# A helical minibinder against a bacterial PqqD family protein

The target is a bacterial PqqD family protein, or possibly one domain of it.

Target sequence: MVEATDPEKVQLCSRLRHRTVGDEGVLVHLQNGRVLVVNEVANYCVQALDRQPMTVAELADLVAREFAVEAAQARVDVTAFLEQMRAEQAIESVADANDVRS

Starting design, 88 residues: NLSEKEKNKLIKFIREDFNEFLNFVKEALIKLGVPPSKAVFSEEDKQFLRDLAEDLPADVAFKALKTFLMRKFKLSDEEFEFIVRLAN

Backbone model:
Amino acid sequence: MVEATDPEKVQLCSRLRHRTVGDEGVLVHLQNGRVLVVNEVANYCVQALDRQPMTVAELADLVAREFAVEAAQARVDVTAFLEQMRAEQAIESVADANDVRS
Amino acid sequence: NLSEKEKNKLIKFIREDFNEFLNFVKEALIKLGVPPSKAVFSEEDKQFLRDLAEDLPADVAFKALKTFLMRKFKLSDEEFEFIVRLAN
């Protein structure tokens, strides 16, 4: 069952720079000056979002397949990742750009 | 610990003499015991470093450069400080 909130896509903030180092990611936010190191799963999500905006469900599916984890666990991990990135202002919702009333 | 003068000099170095900066870092890493085969930068590493140096304020650029180098080459704070001081 696809939930109504799953169609919302997220994208990396345009002011974010990132680079893979080993299996980790180094993230640099040009506006707030924050420098972050993220683990392998989070870095994989960053790379996926760098290619295109994605929903939570799409990211969770990619994570489940890449890391051979259960779908429910992947959903939990991706949700936590997105909450953390949103708190760091590293991601944003594409839905706001679409100006959809909800 | 590192002075603002030392930090700013490193950022000036990477901005003004990028290829010489890369060679300098490689030689410093070798002095610290990094095998020469691992004291290398990919083209993607180089582009990231150039973006850091050119697109960011010096203080943010320094923090990002420090984080990247320390993670890539598994450096302690003391080893990174050695590299910075060697540039001065």

All structures and binding outcomes here are computed; none is measured.

The binder lays helices 3 and 4 across the target's strands. Binder S42, E44, D45, F48 and F68 gather around target R19, with D45 forming a salt bridge. Binder L56, A64, T67, F68 and K72 cover a hydrophobic patch that includes target V21, V26, V28, L30 and V35, while binder R71 pairs with target E24.

## E44D

E44D leaves predicted binding essentially unchanged. The shorter acid in helix 3 still rests against target R19 and adds a salt bridge to it. Binder F48 and L52 also reach target V28, and binder D51 meets target R17. These extra contacts bring no clear benefit, and the starting design remains the running best.

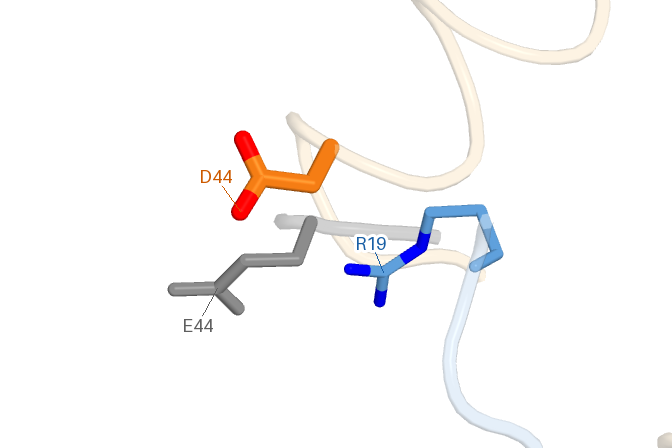
E44D beside target R19, with the old side chain gray, the new one orange and target residues blue. These views use one predicted model apiece and draw its polar contacts as dashes; the text goes by what most predictions agree on, which may be fewer bonds.

## D45Y/F48Y/R71M

D45Y/F48Y/R71M is predicted to destabilize the complex severely. The mutant has no reliable pose. It removes the charges that paired with target R19 and E24, and adds a hydroxyl to the ring lying against target H18 and R19. Any of these could be responsible.

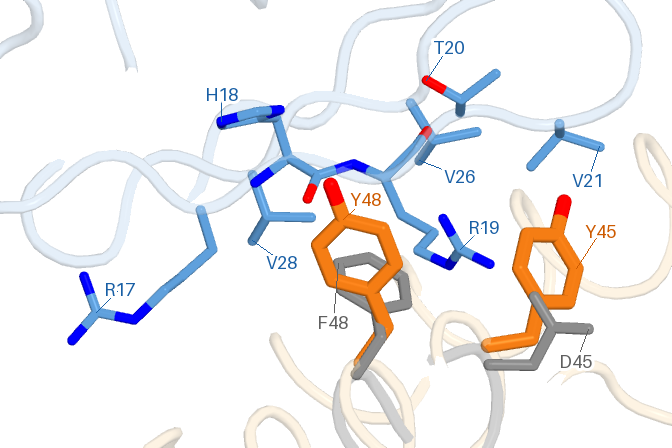
F48Y and D45Y laid onto the earlier design's pose, near target R17, H18 and R19.

## F68Q

With F68Q, predicted binding is greatly reduced. The phenylalanine in helix 4 lies against target R19 and V21, whereas the glutamine mutant cannot be placed with confidence. A polar amide probably cannot replace the ring's broad nonpolar surface.

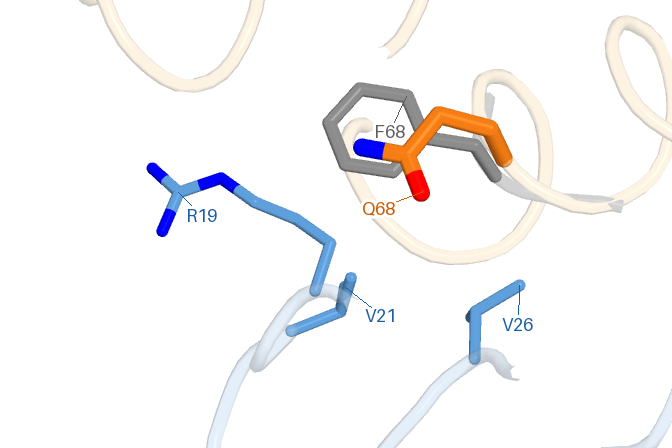
F68Q with target R19, V21 and V26.

## F13W/K66R/T67V

F13W/K66R/T67V is predicted to be tolerated, without a clear gain. Binder positions 13 and 66 make no lasting target contact in either form. Valine at 67, similar in shape to threonine, keeps the contacts with target V26 and V35. The running best stands.

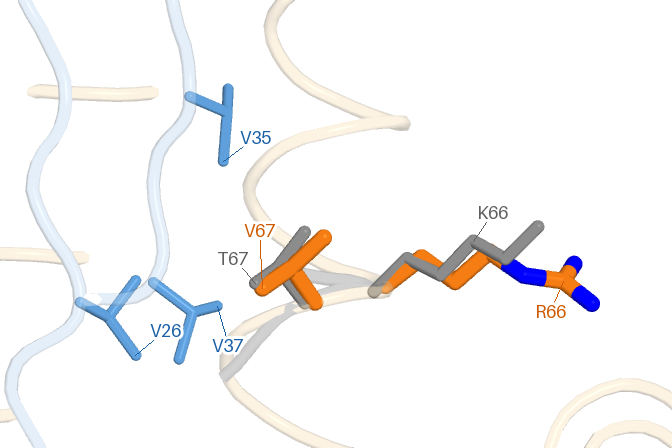
T67V and K66R with target V26, V35 and V37.

## F48D/L56M/T67V

The modelled interaction gets much weaker with F48D/L56M/T67V, and no dependable pose emerges. T67V was tolerated in the previous mutant, so suspicion falls on the other two. Aspartate removes the ring beside target H18 and R19, while methionine alters the loop residue covering target V28 and L30.

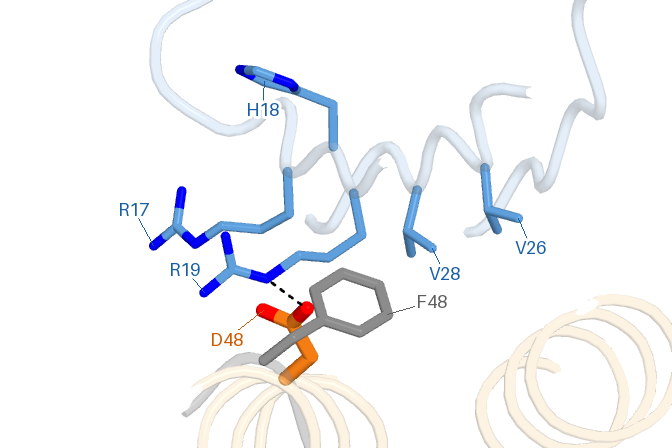
F48D with target R17, H18, R19 and V28.

## D55E

D55E is predicted to stabilize the complex greatly. The aspartate in helix 3 has no consistent target contact, but glutamate, one methylene longer, forms a salt bridge with target R15 and lies against target L30.

Binder F48 and L52 also gain target V28, and binder D51 gains target R17. Those same contacts appeared with E44D to no clear effect, so the benefit probably comes from the longer reach at 55. This mutant becomes the running best.

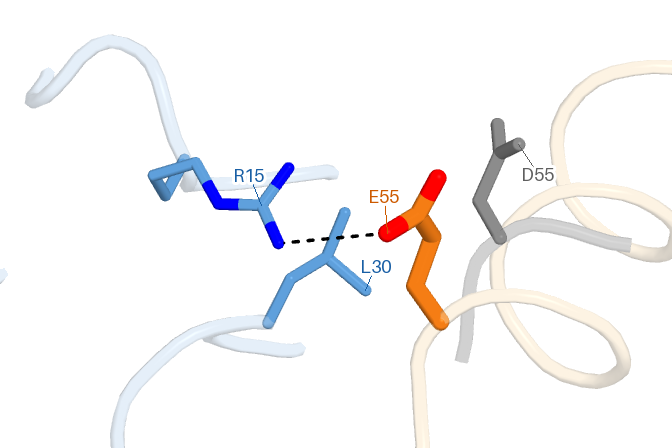
D55E with target R15 and L30.

## L56I

Predicted binding is reduced by L56I. Both isomers touch target L30 from the binder's loop, and the only contact lost lies elsewhere, between binder R71 and target V26. Branching nearer the backbone may shift the fit, but the contacts offer no clear explanation. Leucine stays.

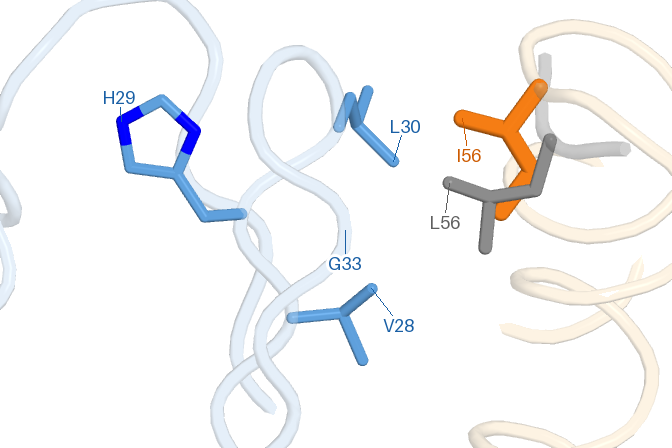
L56I with target V28, H29, L30 and G33.

## E55K

E55K is predicted to be damaging. Lysine still reaches target L30, but it gives up the salt bridge to target R15 and brings a positive charge close to target R17. Repulsion at this basic edge is a likely cause, and glutamate is retained.

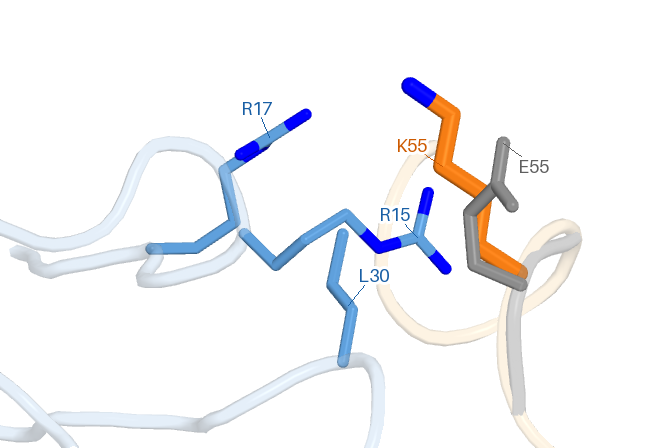
E55K with target R15, R17 and L30.

## T67V

On its own, T67V leaves the modelled interaction about as strong as before. In the running best, the threonine touches target V35, and valine adds target V26. The hydroxyl seems dispensable, yet a methyl in its place offers no clear advantage, so T67 stays.

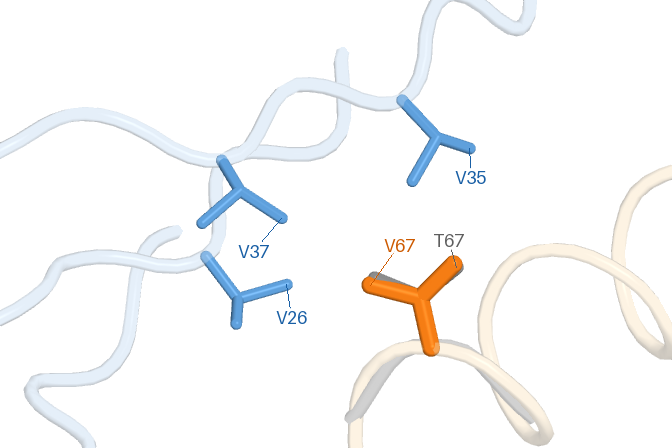
T67V with target V26, V35 and V37.

## N19D/L52I/R71K

Predicted binding is improved by N19D/L52I/R71K. Binder position 19, in helix 2, has no stable target contact before or after, and isoleucine at 52 meets target V28 as leucine did. Lysine at 71 keeps the salt bridge to target E24 and the packing against target V26 and V37, and adds target V21.

The slimmer lysine may settle better among these valines, although no substitution is tested alone. All three are carried into the new running best.

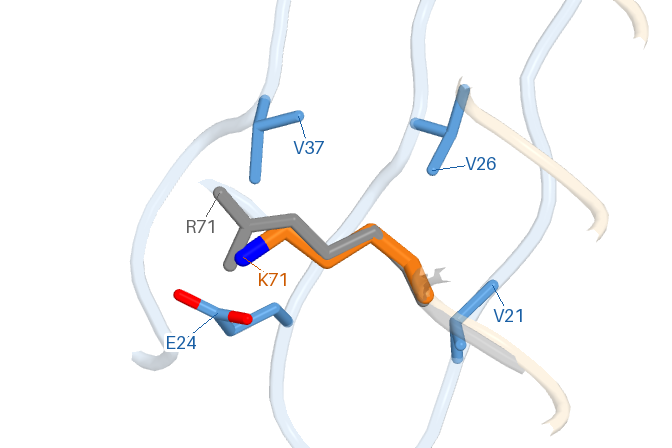
R71K with target V21, E24, V26 and V37.

## N1S

N1S makes no appreciable difference to predicted binding. Neither residue at the binder's N-terminus engages the target consistently, and the substitution is not kept.

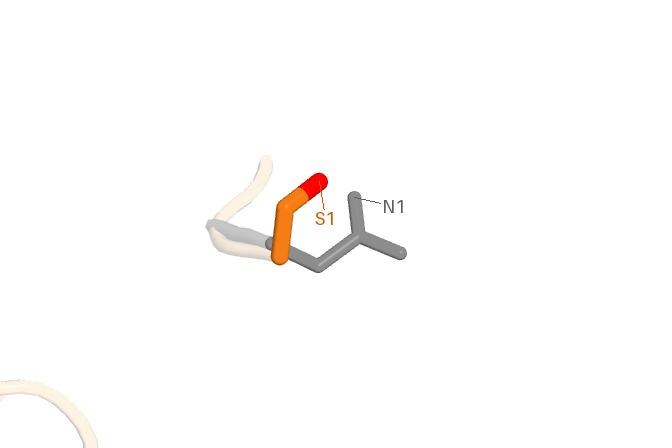
N1S, with no target residue close enough to be drawn.

## F48D/D51K/E55T

F48D/D51K/E55T is predicted to be highly damaging. In the running best, F48 spans target R17, H18, R19 and V28, while D51 and E55 pair with target R17 and R15. The mutant, whose pose is uncertain, removes the ring, reverses one charge and neutralizes the other. Their separate costs cannot be resolved.

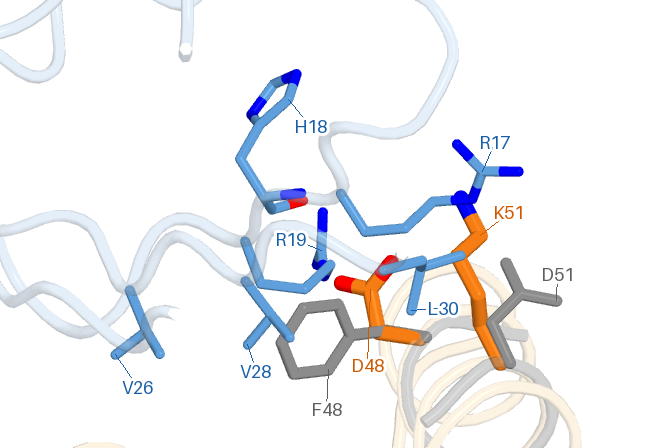
F48D and D51K laid onto the earlier design's pose, near target R17, H18, R19 and V28.

## D45Y/V60N/K72W

With D45Y/V60N/K72W, the modelled interaction gets far weaker. Tyrosine at 45 trades the salt bridge to target R19 for packing against it and a hydrogen bond to the backbone of target T20. Asparagine at 60 still meets target G33, and tryptophan at 72 rests on target V21, which lysine only grazed.

Binder E44 gains a backbone hydrogen bond to target R19 and binder F68 reaches target V26, but binder S42 and F68 lose R19, and binder D51 no longer packs against target R17. Disruption around R19 plausibly outweighs the gains, though the other two substitutions may contribute.

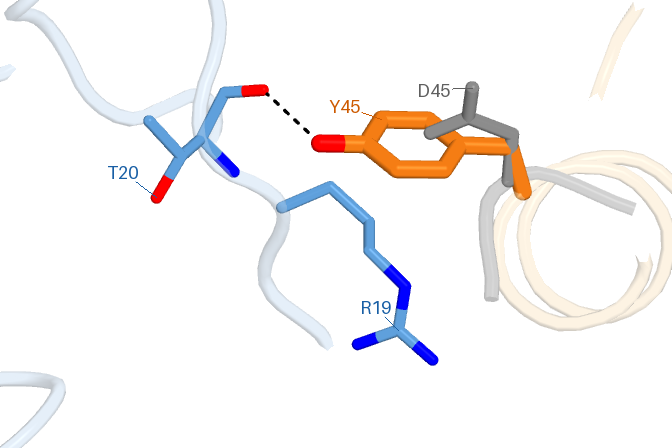
D45Y with target R19 and T20.

## E44L/E55I/V60A

E44L/E55I/V60A is predicted to be tolerated. Leucine at 44 keeps the packing against target R19, and alanine at 60 just brushes target G33. Isoleucine at 55 loses the salt bridge to target R15 but still covers target L30.

That bridge therefore appears dispensable, at least in this combination. Reaching L30 without bringing a positive charge may be what matters most at 55. The running best is unchanged.

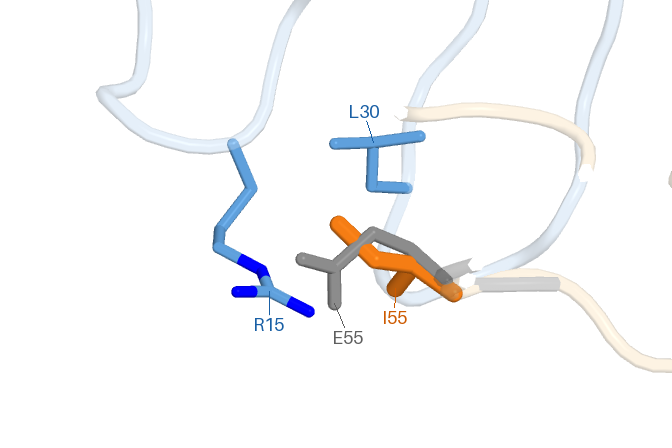
E55I with target R15 and L30.

## L56K/A64V/T67M

Predicted binding is sharply reduced by L56K/A64V/T67M, and the mutant cannot be positioned reliably. It puts a charge where leucine met target L30 and enlarges the helix 4 residues facing target V28, V26 and V35. Crowding or a poorly accommodated charge could each explain the result.

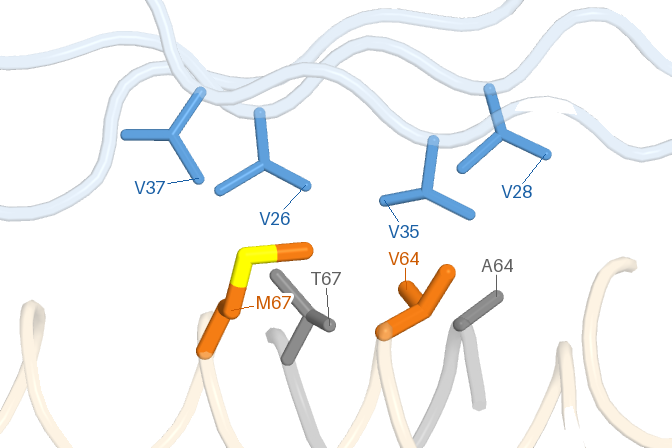
T67M and A64V with target V26, V28, V35 and V37.

## F48M

F48M is predicted to destabilize the complex strongly. Methionine keeps contact with target R17, R19 and V28 but loses target H18, and binder D51 stops packing against R17. Hydrophobicity alone is evidently insufficient here: the flat, rigid ring probably fills the site in a way that a flexible chain cannot.

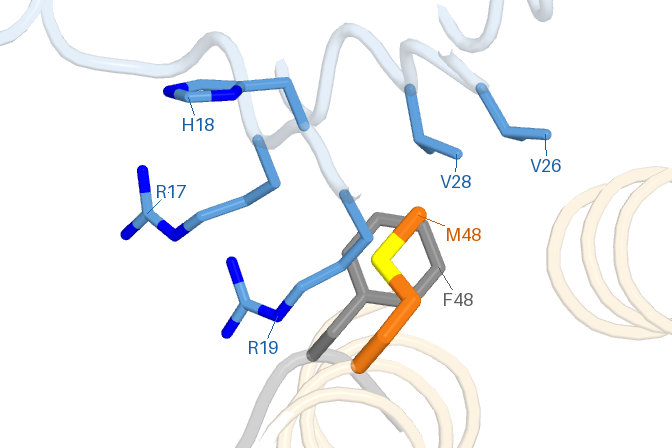
F48M with target R17, H18, R19 and V28.

## N8K

With N8K, predicted binding stays about level. This helix 1 position makes no sustained target contact with either side chain, and the substitution is not carried forward.

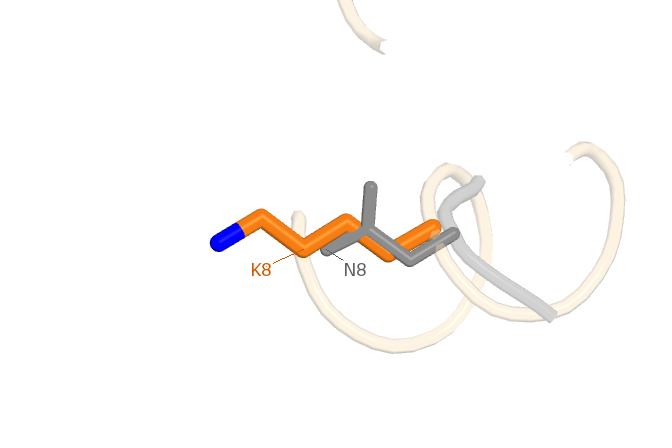
N8K, with no target residue near enough to be shown.

## The resulting design

The overall best is N19D/L52I/D55E/R71K. Its predicted binding is greatly improved over the start, and its interface is modelled with confidence.

Final sequence: NLSEKEKNKLIKFIREDFDEFLNFVKEALIKLGVPPSKAVFSEEDKQFLRDIAEELPADVAFKALKTFLMKKFKLSDEEFEFIVRLAN

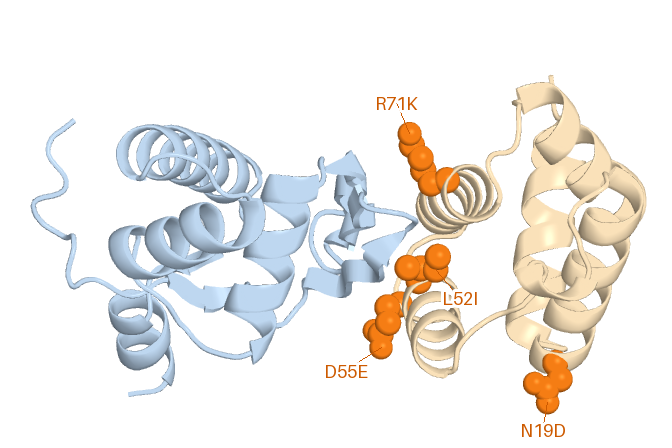
The whole final complex, with the target pale blue, the binder pale orange and side chains that differ from the start as orange spheres.

## What this target wants from a binder

The predictions favor phenylalanine at binder positions 48 and 68, where the rings meet target R19 and neighboring valines. Methionine at 48 and glutamine at 68 are each very costly alone.

Along the target's basic edge, the models favor acids at binder 45 and 51, paired with target R19 and R17, although that evidence comes from combined substitutions. Binder 55 is best served by a side chain that reaches target L30: glutamate also pairs with target R15, and isoleucine is tolerated in combination, while aspartate falls short and lysine is unfavorable.

Over the hydrophobic patch, the preferred design has isoleucine at binder 52, leucine at 56, alanine at 64 and threonine at 67, where valine also serves. Lysine at 71 lies across the target's valines and pairs with target E24. Binder 44 accepts varied side chains, and substitutions at 1, 8, 13 and 66 show little effect.

The predictions argue against replacing either ring, placing positive charge near target R15 and R17, or putting isoleucine at binder 56, and they suggest caution with added bulk at 64 and 67.